# Side-chain edits in a minibinder against a helical face of a histidine kinase

A phenylalanine stands out among the mostly aliphatic and charged side chains on a helical face of the target, a histidine kinase from Thermoclostridium stercorarium. An 89-residue minibinder is modelled against this face. All structures and effects on binding described here are computed, and none is measured.

Target sequence, possibly a single domain of the protein: MSSQSRLIQQKQSEQAYKRLMTSLSHDVKTPLASLVGYLEAVESKMVTGAEKEEYIRVAMEKAHHLKDFVTALFEWVKLDAGEQYFSF

Starting binder: MSAVEEAKRIFREAKASARRAARRAGGGSKREKHRAPREQVQTFVEALDDVLELLDDGDDDGDDDDIVELLTLIVDIALEILSLIVALV

Backbone model:
């Protein structure tokens, strides 16, 4: 059992995970769960050789998509919390 | 210093910076309280960018195990960002 899988599960504790999913759309859940799934498969040695390298390549792509999503969400939150915009 | 060790340093420093921002908010005005969560998210977004850059550089010469560790750190940083964004909403 890999420490990385356990750490991810610990940080996604059921309470924190439920709050994140309640406040965010399914659009966050799918790329995050997909990325974690690829990493868990590699860490548990379910895949090896060329299949392992393909999984790592896919996980790298999903990490970039995850970064794009969280930065876009942050930009949206900055606009919604626009105290600068309303100045008063 | 390996890419993994550098990424771990980046994340540790981002956490320390976020704690400093939170302490400023705890003693501050309403304006300062709204600014601190944004600063915390920005700190982790910058850390995420830095670690992704290390991942991209390491792909050419990196060990598969090191790449997996970098990806795990990226997930950890993204979870911090998401947790802070939820707190803002």
């Amino acid at each position: 059992m890999s420490s990385q899988s356990r750490l991810i599960q610990q940080k996604q504790s059921e309470q924190a995970y439920k709050r994140l999913m309640t406040s965010l759309s399914h659009d966050v859940k799918t790329p995050l769960a997909s990325l974690v799934g690829y990493l868990e498969a590699v860490e548990s040695k379910m895949v090896t050789g060329a299949e392992k390298e393909e999984y790592i390549r896919v996980a790298m792509e999903k990490a970039h998509h995850l970064k794009d999503f969280v930065t876009a969400l942050f930009e949206w939150v900055k606009l919604d919390a626009g105290e600068q915009y309303f100045s008063f | 210093m390996s890419a993994v060790e550098e990424a771990k340093r980046i994340f540790r420093e981002a956490k320390a910076s976020a704690r400093r921002a939170a302490r400023r908010a705890g003693g501050g005005s309403k304006r300062e309280k709204h600014r601190a969560p944004r600063e915390q998210v920005q700190t982790f977004v910058e850390a995420l960018d830095d670690v992704l850059e290390l991942l991209d550089d390491g792909d050419d010469d990196g060990d598969d195990d090191d790449i997996v560790e970098l990806l795990t750190l990226i997930v950890d940083i993204a979870l911090e960002i998401l947790s802070l964004i939820v707190a803002l909403v």

The binder's second helix runs past the target's Met60, His64, Lys67 and Phe74, while its third covers a largely nonpolar strip that includes the target's Leu35, Leu39, Leu66 and Val70. Each trial edits the running best, initially the starting binder.

## Around the target's Lys67 and Leu32

Following L48M, the complex is predicted to be less stable. The binder's Leu48, in the second helix, rests against the target's Lys67, whose long hydrocarbon stem can partner a nonpolar side chain. Methionine is also nonpolar, though unbranched and more flexible. The variant cannot be placed reliably, so its contacts are unknown.

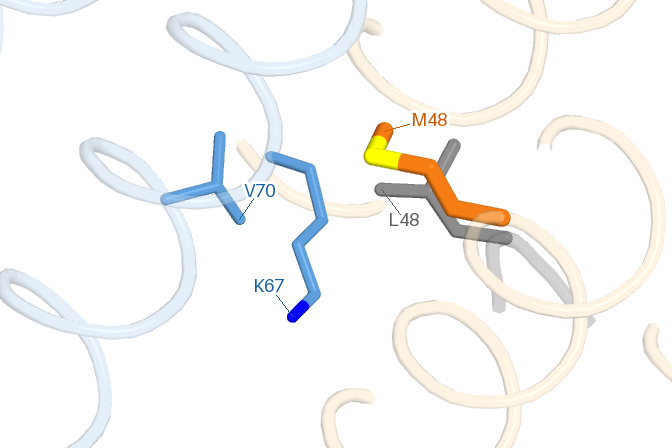
L48M beside the target's Lys67 and Val70, with the old side chain in gray, the new one in orange and target residues in blue. Dashes in these pictures mark polar contacts in a single prediction; the text goes by what most predictions agree on, which may be fewer bonds.

Were the binder to take on L79W, the expected result would be a loss of binding. Its Leu79, in the third helix, only grazes the target's Lys11 and Leu32. The large indole may be hard to accommodate there, but the variant's position is too uncertain to show a clash.

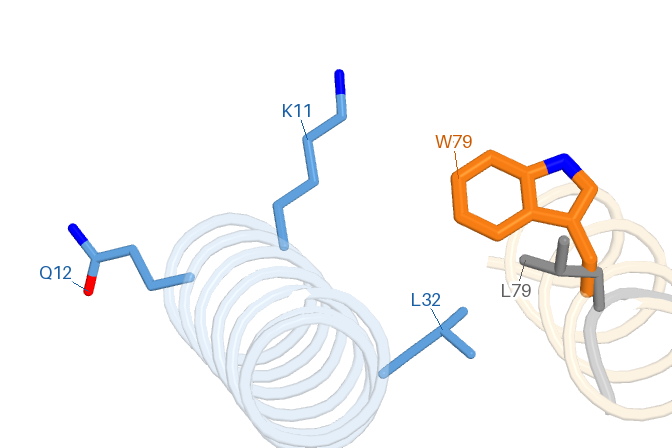
L79W near the target's Lys11, Gln12 and Leu32.

Computationally, the binder carrying L48D+L79Q binds far less favorably than the running best. Polar side chains replace the leucines facing the target's Lys67 and Leu32, and no dependable arrangement emerges. Aspartate could in principle pair with the lysine, but any such benefit appears outweighed. The two edits cannot be judged separately.

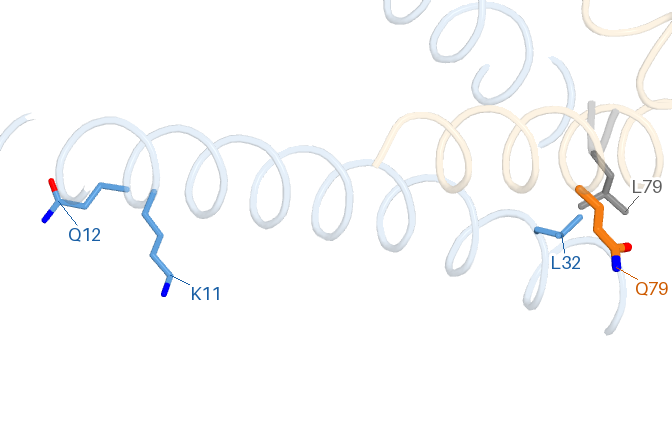
L79Q near the target's Lys11, Gln12 and Leu32.

Against the running best, L52F is predicted to leave binding about unchanged. In the binder's second helix, phenylalanine meets the same target residues as leucine: Ala63, His64 and Lys67. The site seems to accept a ring without rewarding it. A salt bridge also appears between the binder's Asp65 and the target's Lys52, but Leu52 is retained.

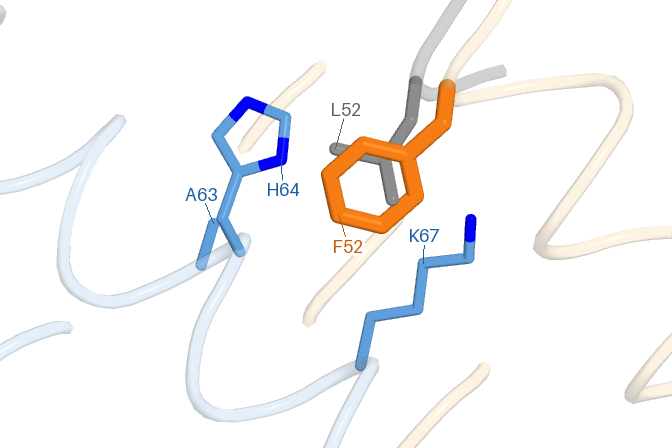
L52F beside the target's Ala63, His64 and Lys67.

Following L48K, the modelled complex is much less stable, and its geometry is uncertain. The edit puts a positive charge where the binder's leucine lay against the target's Lys67, so repulsion and lost nonpolar contact are plausible causes. Since uncharged methionine also falls short, leucine's shape probably matters too. The starting binder remains the running best.

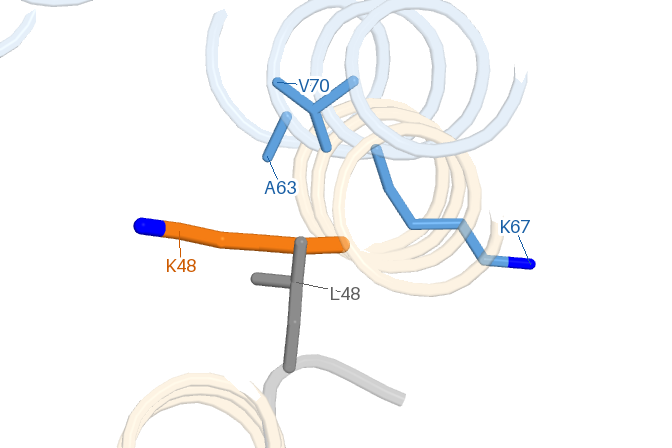
L48K, with the variant laid onto the earlier design's pose, near the target's Ala63, Lys67 and Val70.

## Along the helix from the target's Met60 to Phe74

With L55M+D65E, the predicted result would be a loss of binding. The binder's Met55 keeps the contact that leucine made with the target's Met60. At the start of the binder's third helix, Glu65 brushes the target's Lys45, whereas aspartate brushed Lys52. These small differences do not explain the decline.

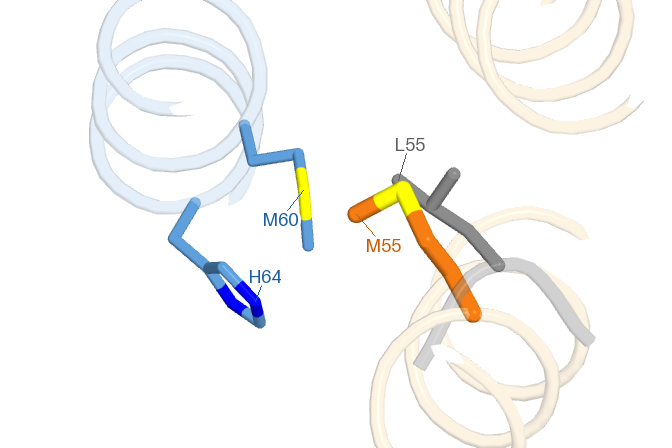
L55M beside the target's Met60 and His64.

Computationally, the binder carrying V45L+D59V compares favorably with the running best. In its second helix, Val45 scarcely reaches the target's Thr71 and Phe74, while the longer leucine settles against both. Valine at binder position 59 meets the target's Met60, where aspartate had no lasting partner. Either added nonpolar contact could account for the gain, and both edits are carried forward.

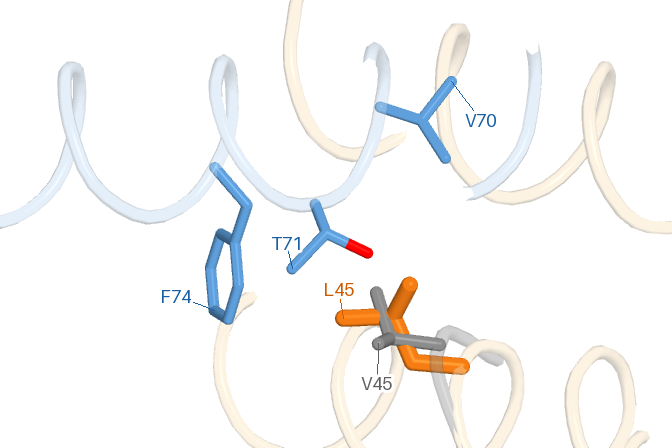
V45L beside the target's Val70, Thr71 and Phe74.

Against the running best, D56R+I85P is predicted to make a poorer binder. The binder's Asp56 hydrogen-bonds to the target's His64, and its Ile85 lies against the target's Leu73 and Phe74. Neither replacement holds a stable contact, and proline, lacking a backbone amide hydrogen, may disturb the third helix. The binder shifts: its Leu48 trades the target's Lys67 for Val70, and its Val41 leaves the target's Phe74. Either edit could be responsible.

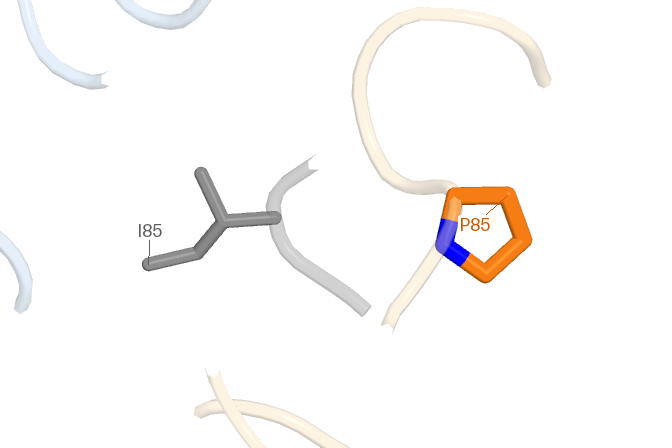
I85P, with the old binder laid onto the new pose and no target residue close enough to be drawn.

Following R38L, the complex is computed to be more stable. Arg38, in the binder's second helix, by now only skims the target's Phe74 and Ala81, whereas leucine sits firmly against Phe74. A compact nonpolar group probably suits the ring better than a long, charged one. Although the binder's Leu88 loses its own contact with that ring, R38L joins the running best.

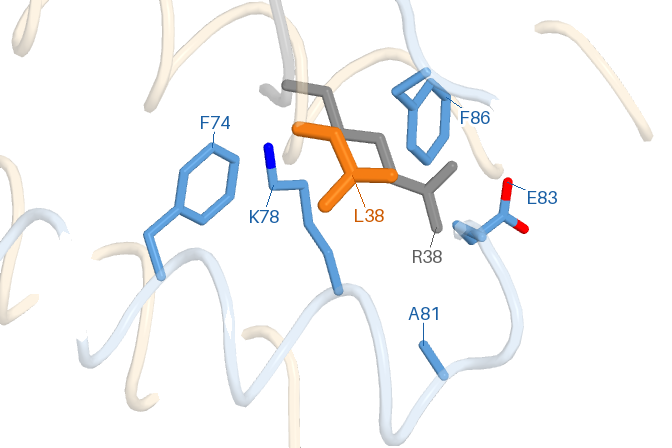
R38L near the target's Phe74, Lys78 and Ala81.

## The target's Leu39, His64 and their neighbors

Were the binder to take on T72L, essentially no change in binding would be expected. Thr72, in its third helix, lightly touches the target's Leu39 and Glu43, and leucine makes fuller contact with Leu39. The extra contact may be offset by losing a hydroxyl near the glutamate. Threonine stays.

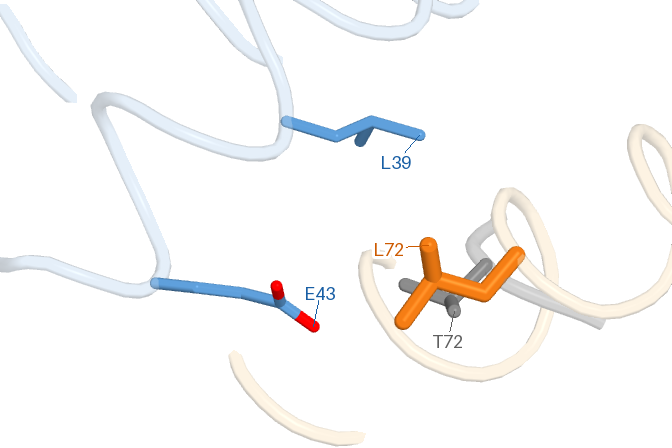
T72L beside the target's Leu39 and Glu43.

In the calculations, the binder carrying L48K+L52F compares very unfavorably with the running best. Its Phe52 preserves leucine's contacts, and its Lys48 lies along the target's Lys67 while hydrogen-bonding to the target's Thr71. However, the salt bridge from the binder's Asp49 to Lys67 disappears, perhaps because the new lysine competes for the acid. The earlier single edits, neutral for L52F and strongly unfavorable for L48K, point to the lysine.

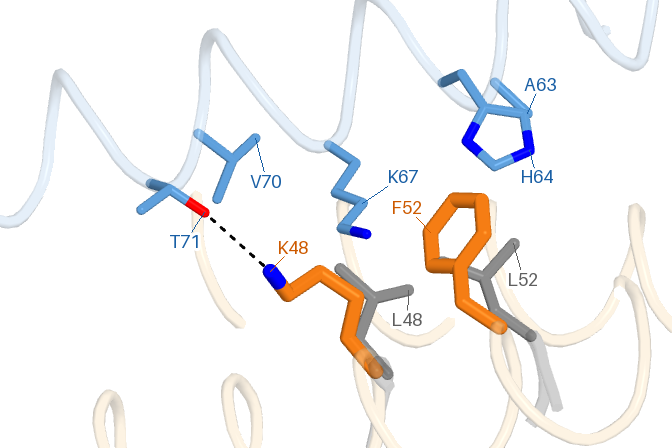
L48K+L52F beside the target's Ala63, His64, Lys67, Val70 and Thr71.

Relative to the running best, L38F+D56W is predicted to weaken binding. The binder's Phe38 extends beyond the target's Phe74 to Lys78 and Ala81. Its Trp56 reaches the target's Met60 but gives up aspartate's hydrogen bond to His64, and the binder's Leu52 also loses that histidine. Both trials that replace Asp56 decline, which suggests the bond is useful, although each includes another edit.

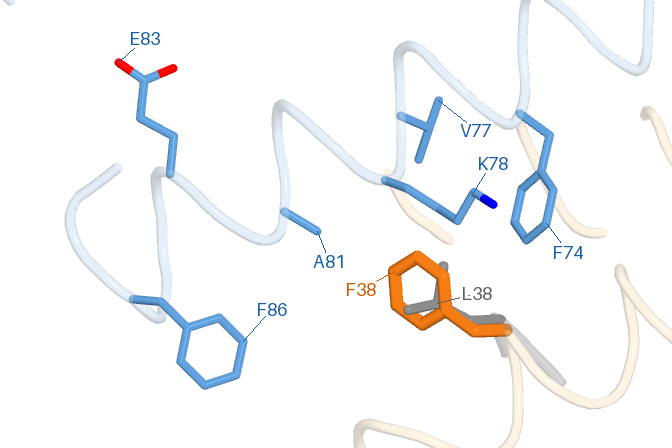
L38F near the target's Phe74, Val77, Lys78 and Ala81.

## The binder's third helix and adjoining contacts

Following R24E+A78F+V86Q+V89A, the predicted complex is more stable. In the binder's third helix, Ala78 contacts only the target's Leu66, while phenylalanine spans Leu32, Leu35, Leu66 and Lys67, apparently filling a nonpolar hollow. The binder's Gln86 grazes the target's Ser25 and Lys29, where valine had no regular contact. Its terminal Ala89 keeps valine's contact with the target's Met21, and position 24 in its first helix remains unengaged.

Nearby, the binder's Leu82 exchanges the target's Val70 for Ser25 and Lys29, its Ile81 and Ile85 shed contacts, and its Leu88 gains the target's Met21. The new ring is a plausible source of the gain, but no variant isolates it. All four edits are kept.

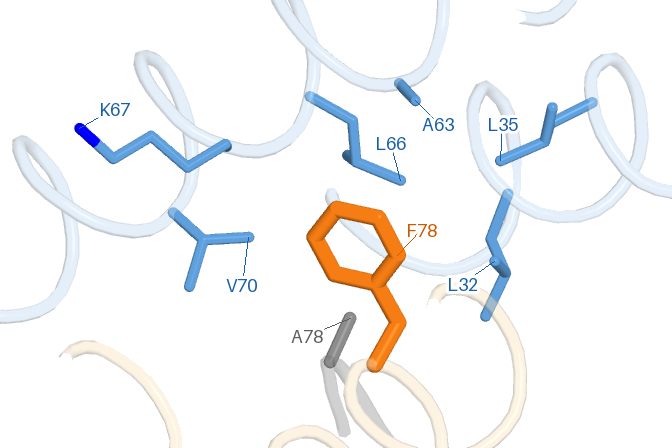
A78F among the target's Leu32, Leu35, Ala63, Leu66, Lys67 and Val70.

Adopting L45K+V75A would, by prediction, bring a loss of binding. At binder position 45, lysine contacts the target's Thr71 in place of leucine's contact with Phe74. The binder's Val75 nestles among the target's Leu32, Leu35 and Val36, which alanine can hardly reach. The salt bridge between the binder's Asp49 and the target's Lys67 is also lost. Any of these losses may contribute.

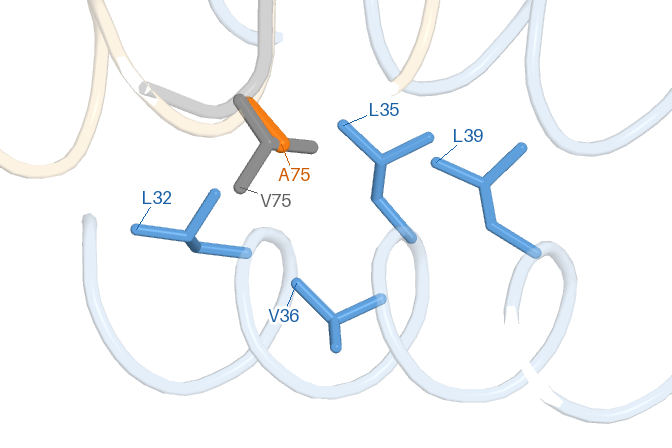
V75A near the target's Leu32, Leu35, Val36 and Leu39.

Computationally, the binder carrying V41G+L88M binds more favorably than the running best. Glycine in its second helix gives up most of valine's contact with the target's Phe74. Near the end of its third helix, Met88 reaches that ring while keeping leucine's contact with the target's Met21. The binder's Leu38 also gains the target's Val77 and Lys78, and its Arg31 gains the target's Tyr85. Removing the valine may let the neighbors settle closer, though the edits are not tested apart. Both are carried forward.

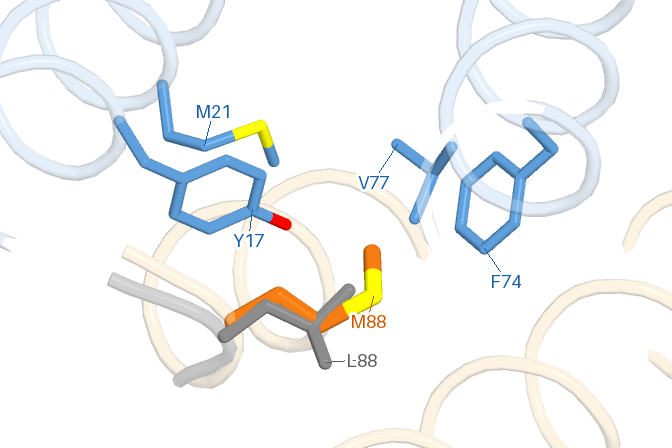
L88M near the target's Tyr17, Met21, Phe74 and Val77.

Against the running best, D65Y is predicted to yield a poorer binder. The binder's Asp65 has no persistent target contact at this stage, and tyrosine merely brushes the target's Glu43. Elsewhere, contacts form with the target's Val42, Tyr85 and Phe86, while others with Glu43, Val70 and Val77 are lost. This reshuffling offers no clear explanation, and aspartate is retained.

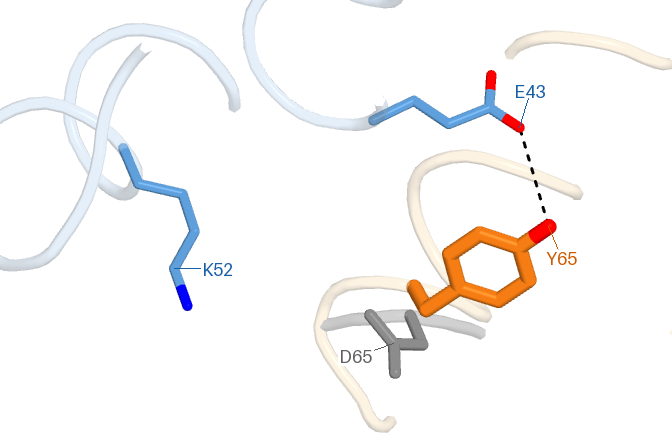
D65Y near the target's Glu43 and Lys52.

## The assembled interface

The overall best design carries R24E+R38L+V41G+V45L+D59V+A78F+V86Q+L88M+V89A. It is predicted to bind far better than the starting binder, and its interface is modelled with confidence.

Final binder: MSAVEEAKRIFREAKASARRAAREAGGGSKREKHRAPLEQGQTFLEALDDVLELLDDGVDDGDDDDIVELLTLIVDIFLEILSLIQAMA

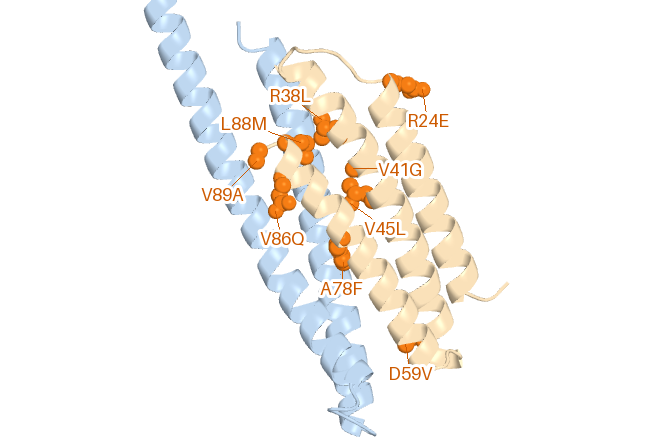
The whole final complex, with the target in pale blue, the binder in pale orange and side chains that differ from the start as orange spheres.

The predictions favor nonpolar side chains around the target's Phe74, supplied by the binder's Leu38, Leu45, Ile81, Ile85 and Met88. They also favor filling the surface around the target's Leu32, Leu35 and Leu66, here with the binder's Val75 and Phe78, and covering the target's Met60 with the binder's Leu55, Val59 and Leu71. Support for most of these choices comes from combined edits or modelled contacts.

Beside the target's Lys67, the preferred arrangement is leucine at binder position 48, aspartate at 49 for the salt bridge, and leucine or phenylalanine at 52. Hydrogen bonds complete the modelled interface, joining the binder's Asp56, Thr72, Gln86 and Arg31 to the target's His64, Glu43, Ser25 and Tyr85, respectively.

The predictions argue most strongly against charge at binder position 48, especially lysine, and also against methionine there, tryptophan at 79 and tyrosine at 65. More tentatively, they disfavor replacing the binder's Asp56, putting lysine at 45, shrinking Val75 or introducing proline at 85.